Side-chain swaps in a minibinder against a Leeuwenhoekiella response regulator

The target is a two-component response regulator from Leeuwenhoekiella, possibly a single domain of it.

Target sequence: MNLKPIKVMLVDDQKMANFITRKLIEVTGFSTEVVDYTVPQEALLDLSNTNPDLIFLDLNMPEVNGWQFLEVLTEKQNQTQVVIVTSSTSIHDKEKAQKYAQVIDFLEKPLTKNTILSLKSKLDLAG

Starting binder sequence: MSKKKSKEEEIKEDILDAKYQAAYNIYKAASELAKKLKKGEELVDKLFEILKKGINDLEDKLFN

All structures and changes in binding described here were predicted by computation, and none was checked by experiment.

The first variant combined Asp17Tyr, Tyr20Phe, Asp45Ser and Lys52Glu in the binder. Asp17 had grazed target Leu24, Thr112 and Lys113, Tyr20 had rested on target Ile20 and Leu24, Asp45 had formed a salt bridge with target Lys15, and Lys52 had lain against target Phe19. Predicted affinity was lower. Tyr17 and Phe20 both found additional packing and Glu52 stayed on Phe19, but Ser45 made no lasting contact. The lost salt bridge may have outweighed the gains.

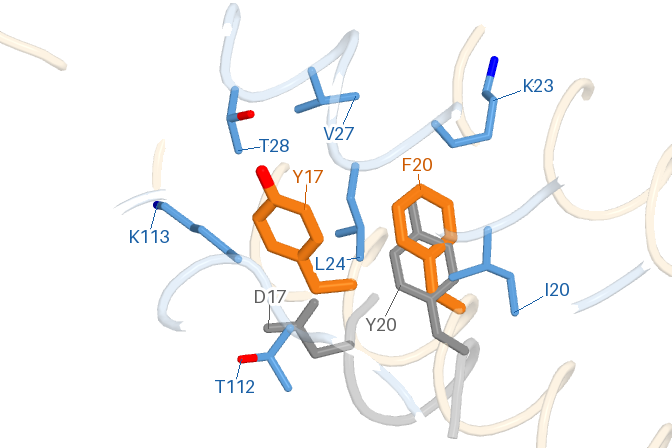
Tyr20Phe and Asp17Tyr near target Ile20, Lys23, Leu24, Val27 and Lys113, with old side chains gray, new ones orange and target residues blue. These views use one predicted model apiece and draw its polar contacts as dashes; only those that persist from model to model count as bonds in the text.

Ala23Ile and Lys28Leu changed two first-helix residues that had only brushed the target, at Met16 and at Gln14 and Ser87 respectively. This variant ranked far lower than the start. Ile23 packed against Met16 and Leu28 hardly reached Gln14, while binder Tyr27 lost its packing on Gln14. The added bulk may have disturbed the fit of neighboring side chains.

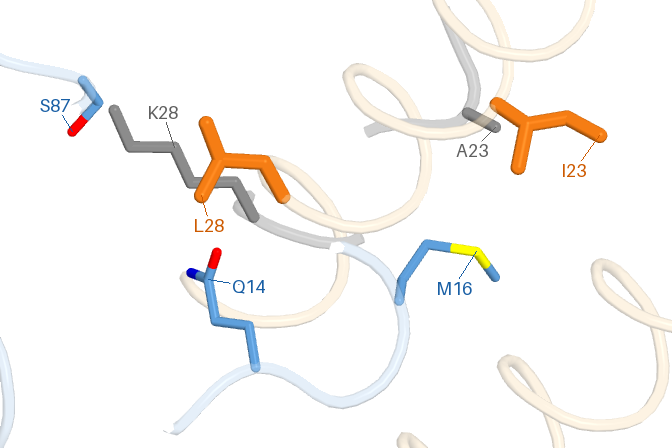
Ala23Ile and Lys28Leu beside target Gln14, Met16 and Ser87.

Phe48His altered a second-helix ring that had covered target Lys15, Met16 and Phe19. The swap was predicted to be deleterious. Histidine kept the first two contacts but lost Phe19, suggesting that a smaller, more polar ring covers this hydrophobic patch less well.

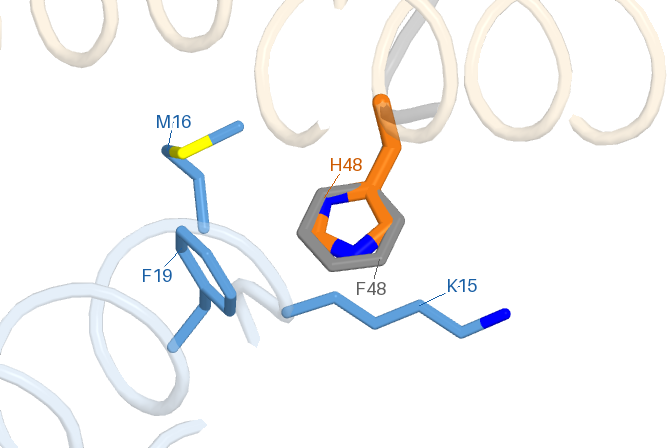
Phe48His with target Lys15, Met16 and Phe19.

Lys52Tyr came with Asn56Asp. Lys52 had leaned on target Phe19, and Asn56 had lightly touched target Phe19 and Lys23. The result was a much poorer predicted binder, with no reliable bound structure. A rigid ring or a new negative charge might fit badly beside Phe19, but the two effects could not be separated.

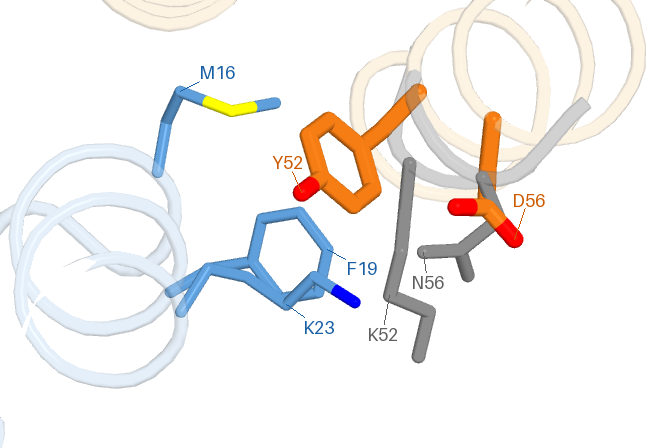
Lys52Tyr and Asn56Asp laid onto the earlier design's pose, near target Met16, Phe19 and Lys23.

Another variant carried Ser2Gln, Gln21Met, Tyr24Trp and Lys52Ala. Ser2 had made no steady contact, Gln21 had packed on target Pro110, Tyr24 had hydrogen-bonded to target Gln14 while resting on Lys109 and Pro110, and Lys52 had touched target Phe19. It ranked higher and became the current lead, with all four swaps carried forward. Gln2 remained free, while Met21 and Ala52 kept their predecessors' partners. Trp24 gave up the hydrogen bond but spread across target Gln14, Met16, Ala17, Lys109 and Pro110. Broader nonpolar coverage is a plausible reason, though no swap was isolated.

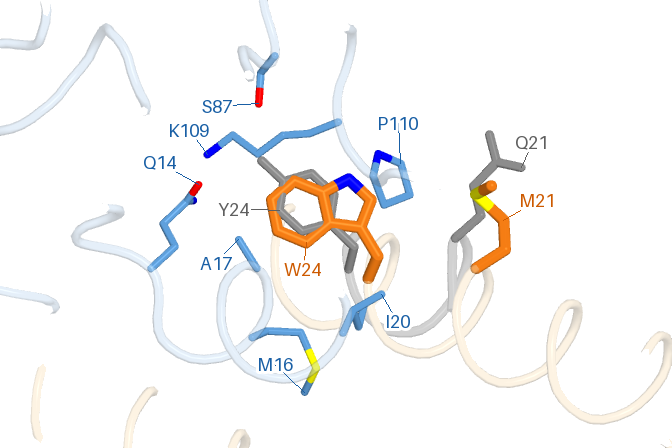
Tyr24Trp and Gln21Met among target Gln14, Met16, Ala17, Lys109 and Pro110.

Tyr20Leu, Trp24Tyr, Ala52Trp and Glu59Tyr were then applied to the current lead. Tyr20 had lain across target Ile20, Lys23 and Leu24, Trp24 had spanned the patch from target Met16 to Pro110, Ala52 had faced target Phe19, and Glu59 had paired with target Lys23. Predicted affinity was far lower, and the complex could not be modelled with confidence. Shrinking the ring at 24, crowding Phe19 or removing the salt bridge could each have contributed.

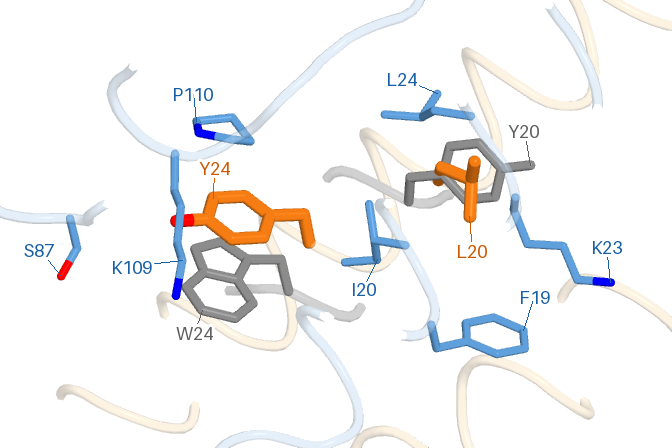
Trp24Tyr and Tyr20Leu near target Ile20, Lys23, Leu24, Lys109 and Pro110.

Asp17Glu lengthened a first-helix side chain that had only just reached target Lys113. This was predicted to be beneficial, and the variant became the current lead. Glu17 packed against target Thr112 and Lys113 and hydrogen-bonded to the Lys113 backbone. One extra methylene apparently brought the same acidic group within bonding distance.

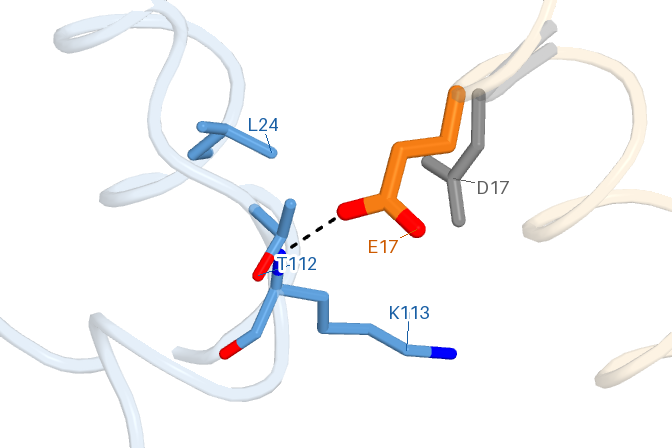
Asp17Glu beside target Leu24, Thr112 and Lys113.

Lys5Glu was paired with Tyr27Leu. Lys5, in the binder's opening loop, had skimmed target Val27, while Tyr27 had packed on target Gln14 and Met16 and hydrogen-bonded to the Lys15 backbone. The pair ranked far below the current lead. Glu5 scarcely touched target Lys113, and Leu27 retained only Met16. Losing the tyrosine's reach and hydroxyl seems the likelier cause.

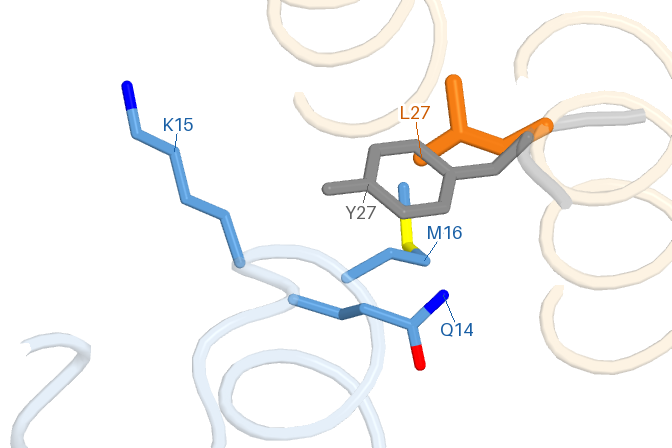
Tyr27Leu with target Gln14, Lys15 and Met16.

Lys5Arg, Lys28Val, Leu51Asn and Ala52Asp were introduced together. The lysines had made glancing contact with target Val27 and Ser87 respectively, while Leu51 had sat on target Met16 and Ala52 on Phe19. Predicted affinity fell sharply. Arg5 lay near the like charge of target Lys113, Val28 lost contact, and Asn51 and Asp52 stayed against Met16 and Phe19. Polar groups on a hydrophobic surface give up water for little return, which probably contributed.

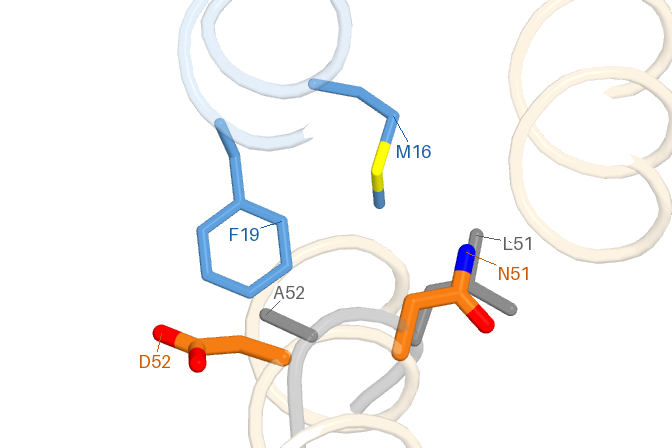
Ala52Asp and Leu51Asn against target Met16 and Phe19.

In the variant with Asp14Glu and Phe48Asn, the old aspartate had grazed target Lys113 and the old ring had covered target Lys15, Met16 and Phe19. It was a poorer predicted binder than the current lead. Glu14 found no steady partner, and Asn48 traded all the ring's packing for a hydrogen bond to the Met16 backbone. As with histidine, polarity at 48 seemed a poor substitute for hydrophobic area.

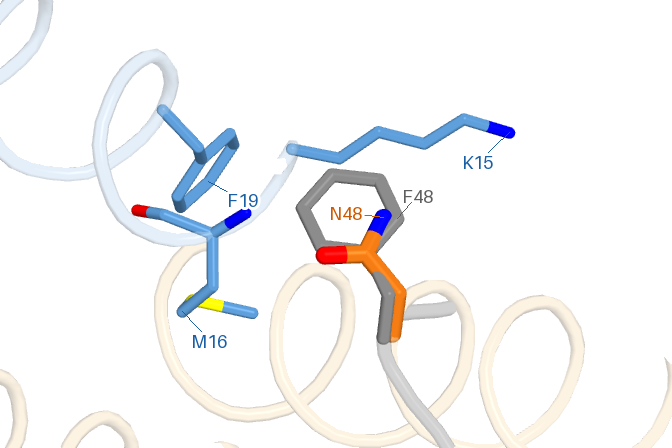
Phe48Asn with target Lys15, Met16 and Phe19.

Tyr20Glu, on its own, replaced the ring lying over target Ile20, Lys23 and Leu24. It was predicted to be strongly deleterious and yielded no dependable pose. Although Lys23 offers a positive charge nearby, the isoleucine and leucine probably make this site too nonpolar for a carboxylate.

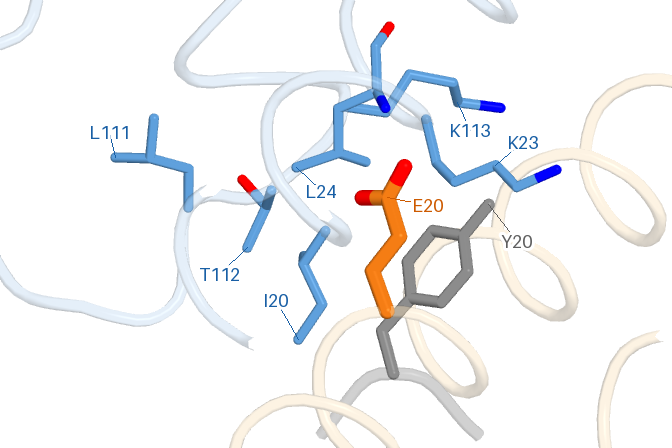
Tyr20Glu laid onto the earlier design's pose, near target Ile20, Lys23, Leu24 and Lys113.

Ala52Met enlarged the small side chain facing target Phe19. The variant ranked far lower. Met52 still packed on Phe19, but binder Tyr27 lost its hydrogen bond to the target Lys15 backbone, and binder Glu59 came near the like charge of target Glu26. The binder may have shifted, though these contacts do not fully explain the drop, and the starting design had accommodated a long lysine here.

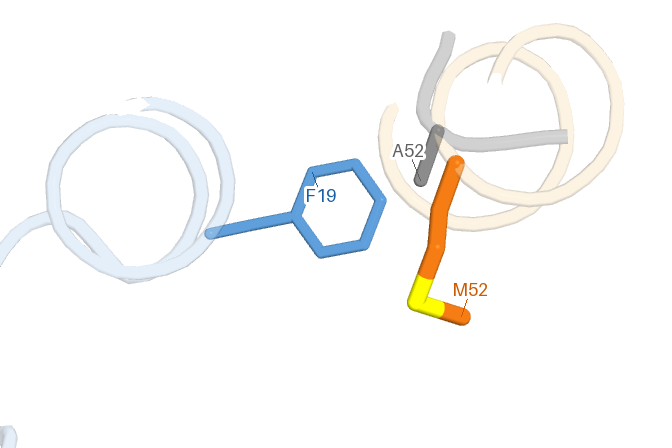
Ala52Met beside target Phe19.

Glu13Asp, Tyr20His, Phe48Ser and Glu59Met formed the next variant. The glutamates had made salt bridges to target Lys113 and Lys23 respectively, while Tyr20 had covered the patch around target Ile20 and Phe48 the one around Met16. Predicted affinity was much lower, and the placement of the binder was uncertain. Disturbing both patches and both charge pairs at once probably left too little support.

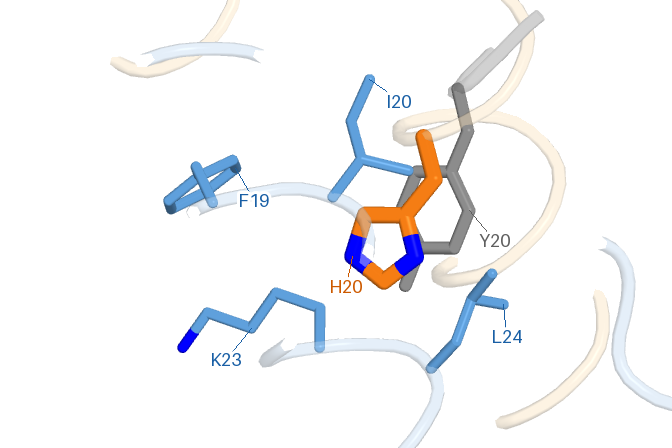
Tyr20His near target Phe19, Ile20, Lys23 and Leu24.

Tyr20Trp and Tyr27Phe kept both positions aromatic. Tyr20 had rested on target Ile20, Lys23 and Leu24, and Tyr27 on target Gln14 and Met16, with a hydrogen bond to the Lys15 backbone. This was a far poorer predicted binder, lacking a credible bound model. Tryptophan may be too large for position 20, and phenylalanine cannot make the hydrogen bond, but neither was tested alone.

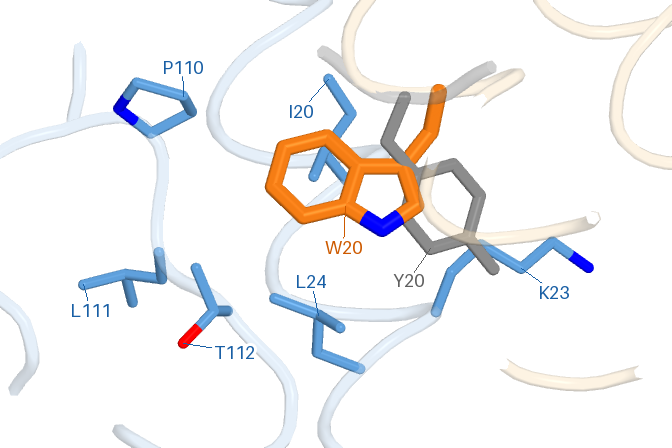
Tyr20Trp near target Ile20, Lys23, Leu24, Pro110 and Thr112.

Glu17Met, Ala23Pro, Trp24Val and Phe48Trp were tried as a group. Glu17 had bonded to the target Lys113 backbone, Ala23 had lacked a steady contact, and Trp24 and Phe48 had both packed around target Met16. The group was predicted to be highly deleterious, and no trustworthy complex emerged. Proline tends to break a helix, and valine offers little of tryptophan's surface, so either might have been responsible.

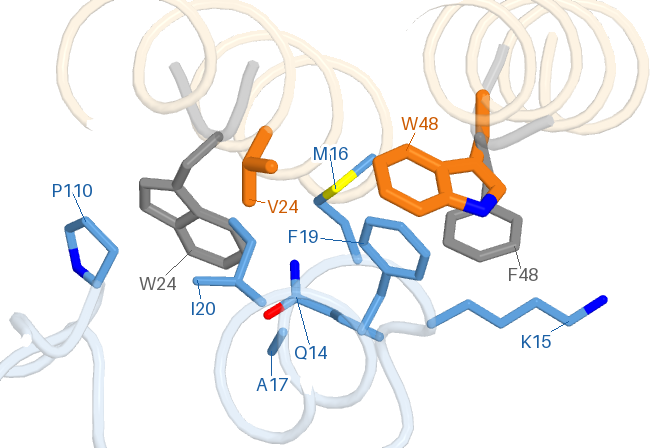
Trp24Val and Phe48Trp laid onto the earlier design's pose, near target Lys15, Met16, Phe19 and Pro110.

Lys28Gln removed a charge that had sat loosely beside target Ser87. The swap was predicted to be about neutral and was not kept. Gln28 hydrogen-bonded to target Gln14, while binder Trp24 exchanged its contact with Gln14 for one with target Ile20. A hydrogen bond at the rim may gain little because water competes for the same groups.

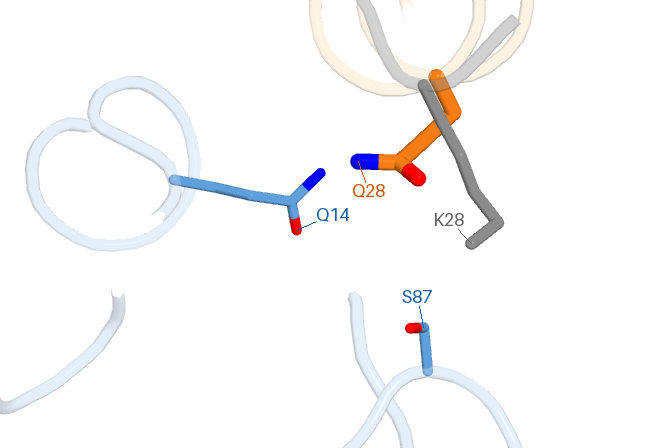
Lys28Gln with target Gln14 and Ser87.

Glu13Gly, Met21Ile, Lys28Leu and Ala52Trp replaced, in order, a salt bridge to target Lys113, packing on Pro110, a faint contact with Ser87 and packing on Phe19. The variant ranked well below the current lead and could not be placed reliably on the target. Glycine both removes the charge pair and tends to loosen a helix, and tryptophan may have crowded Phe19.

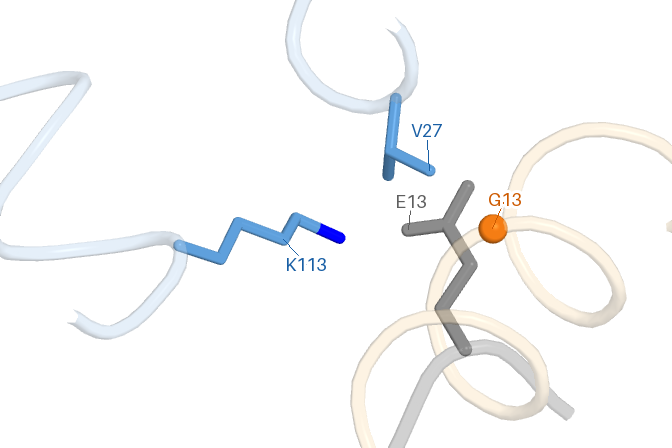
Glu13Gly near target Val27 and Lys113.

Met1Ser was combined with Tyr20Leu. Met1 had made no lasting contact, and Tyr20 had lain on target Ile20, Lys23 and Leu24. Predicted affinity was higher, and the variant became the current lead with both swaps. Ser1 stayed free, so the likelier contributor was Leu20, which kept all the ring's partners with a more compact side chain. Binder Trp24 moved from target Gln14 to Ile20, binder Glu59 packed on target Lys23 while nearing Glu26, and binder Tyr27 lost its hydrogen bond, which was evidently not essential. The earlier setback involving Tyr20Leu probably arose from the swaps that accompanied it.

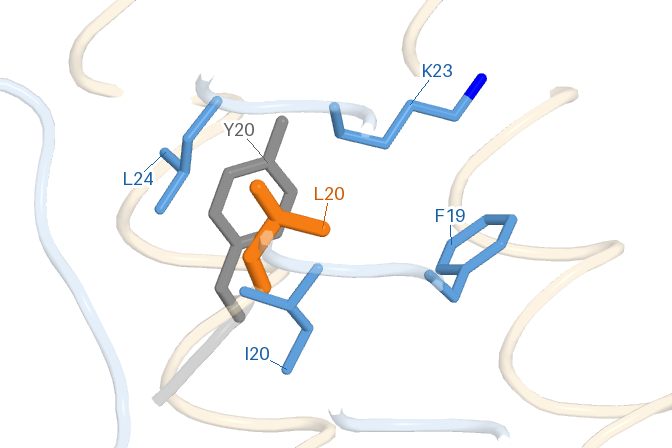
Tyr20Leu among target Phe19, Ile20, Lys23 and Leu24.

Leu20Asn, Asp45Gln, Phe48Lys and Asn56Gln were made on this design. Leu20 and Phe48 had covered the patches around target Ile20 and Met16, Asp45 had paired with target Lys15, and Asn56 had touched target Phe19 and hydrogen-bonded to Lys23. Predicted affinity dropped steeply, with no convincing bound structure. Both hydrophobic contacts became polar and a positive charge was introduced near Lys15, which together probably account for the loss.

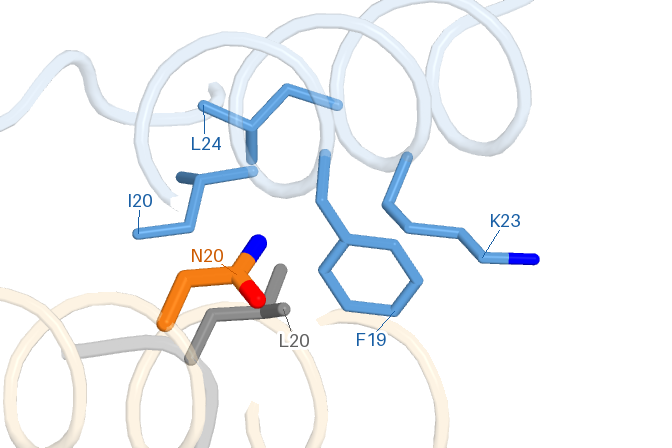
Leu20Asn near target Phe19, Ile20, Lys23 and Leu24.

The best design overall carried Met1Ser, Ser2Gln, Asp17Glu, Tyr20Leu, Gln21Met, Tyr24Trp and Lys52Ala. It was a far better predicted binder than the start, with a confidently modelled interface.

Final binder sequence: SQKKKSKEEEIKEDILEAKLMAAWNIYKAASELAKKLKKGEELVDKLFEILAKGINDLEDKLFN

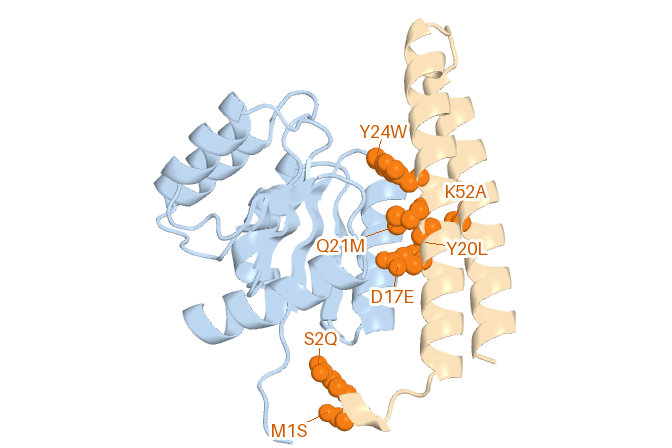
The whole final complex, with the target pale blue, the binder pale orange and side chains that differ from the start as orange spheres.

For this target, the predictions favor a hydrophobic center supplied by both binder helices. On the first, they favor leucine at 20 against target Ile20, Lys23 and Leu24, methionine at 21 on Pro110, a broad tryptophan at 24 reaching from Met16 to Pro110, and tyrosine at 27 over Gln14 and Met16. On the second, they favor Phe48, Leu51, a small Ala52 and Ile55 around target Met16 and Phe19.

Around that center, the favored design meets the target's lysines with acidic and polar side chains. Binder Glu13 and Asp14 pair with target Lys113, and Glu17 is long enough to reach its backbone. Binder Asp45 pairs with target Lys15, while Asn56 and Glu59 engage target Lys23.

The predictions disfavor charge at binder position 20, polar replacements at 48 and methionine in place of Ala52. With less certainty, because the swaps came in groups, they also argue against other bulky residues at 52, polar residues at 51 and 52, smaller side chains at 24 and 27, lost salt bridges, and proline or glycine within the first helix.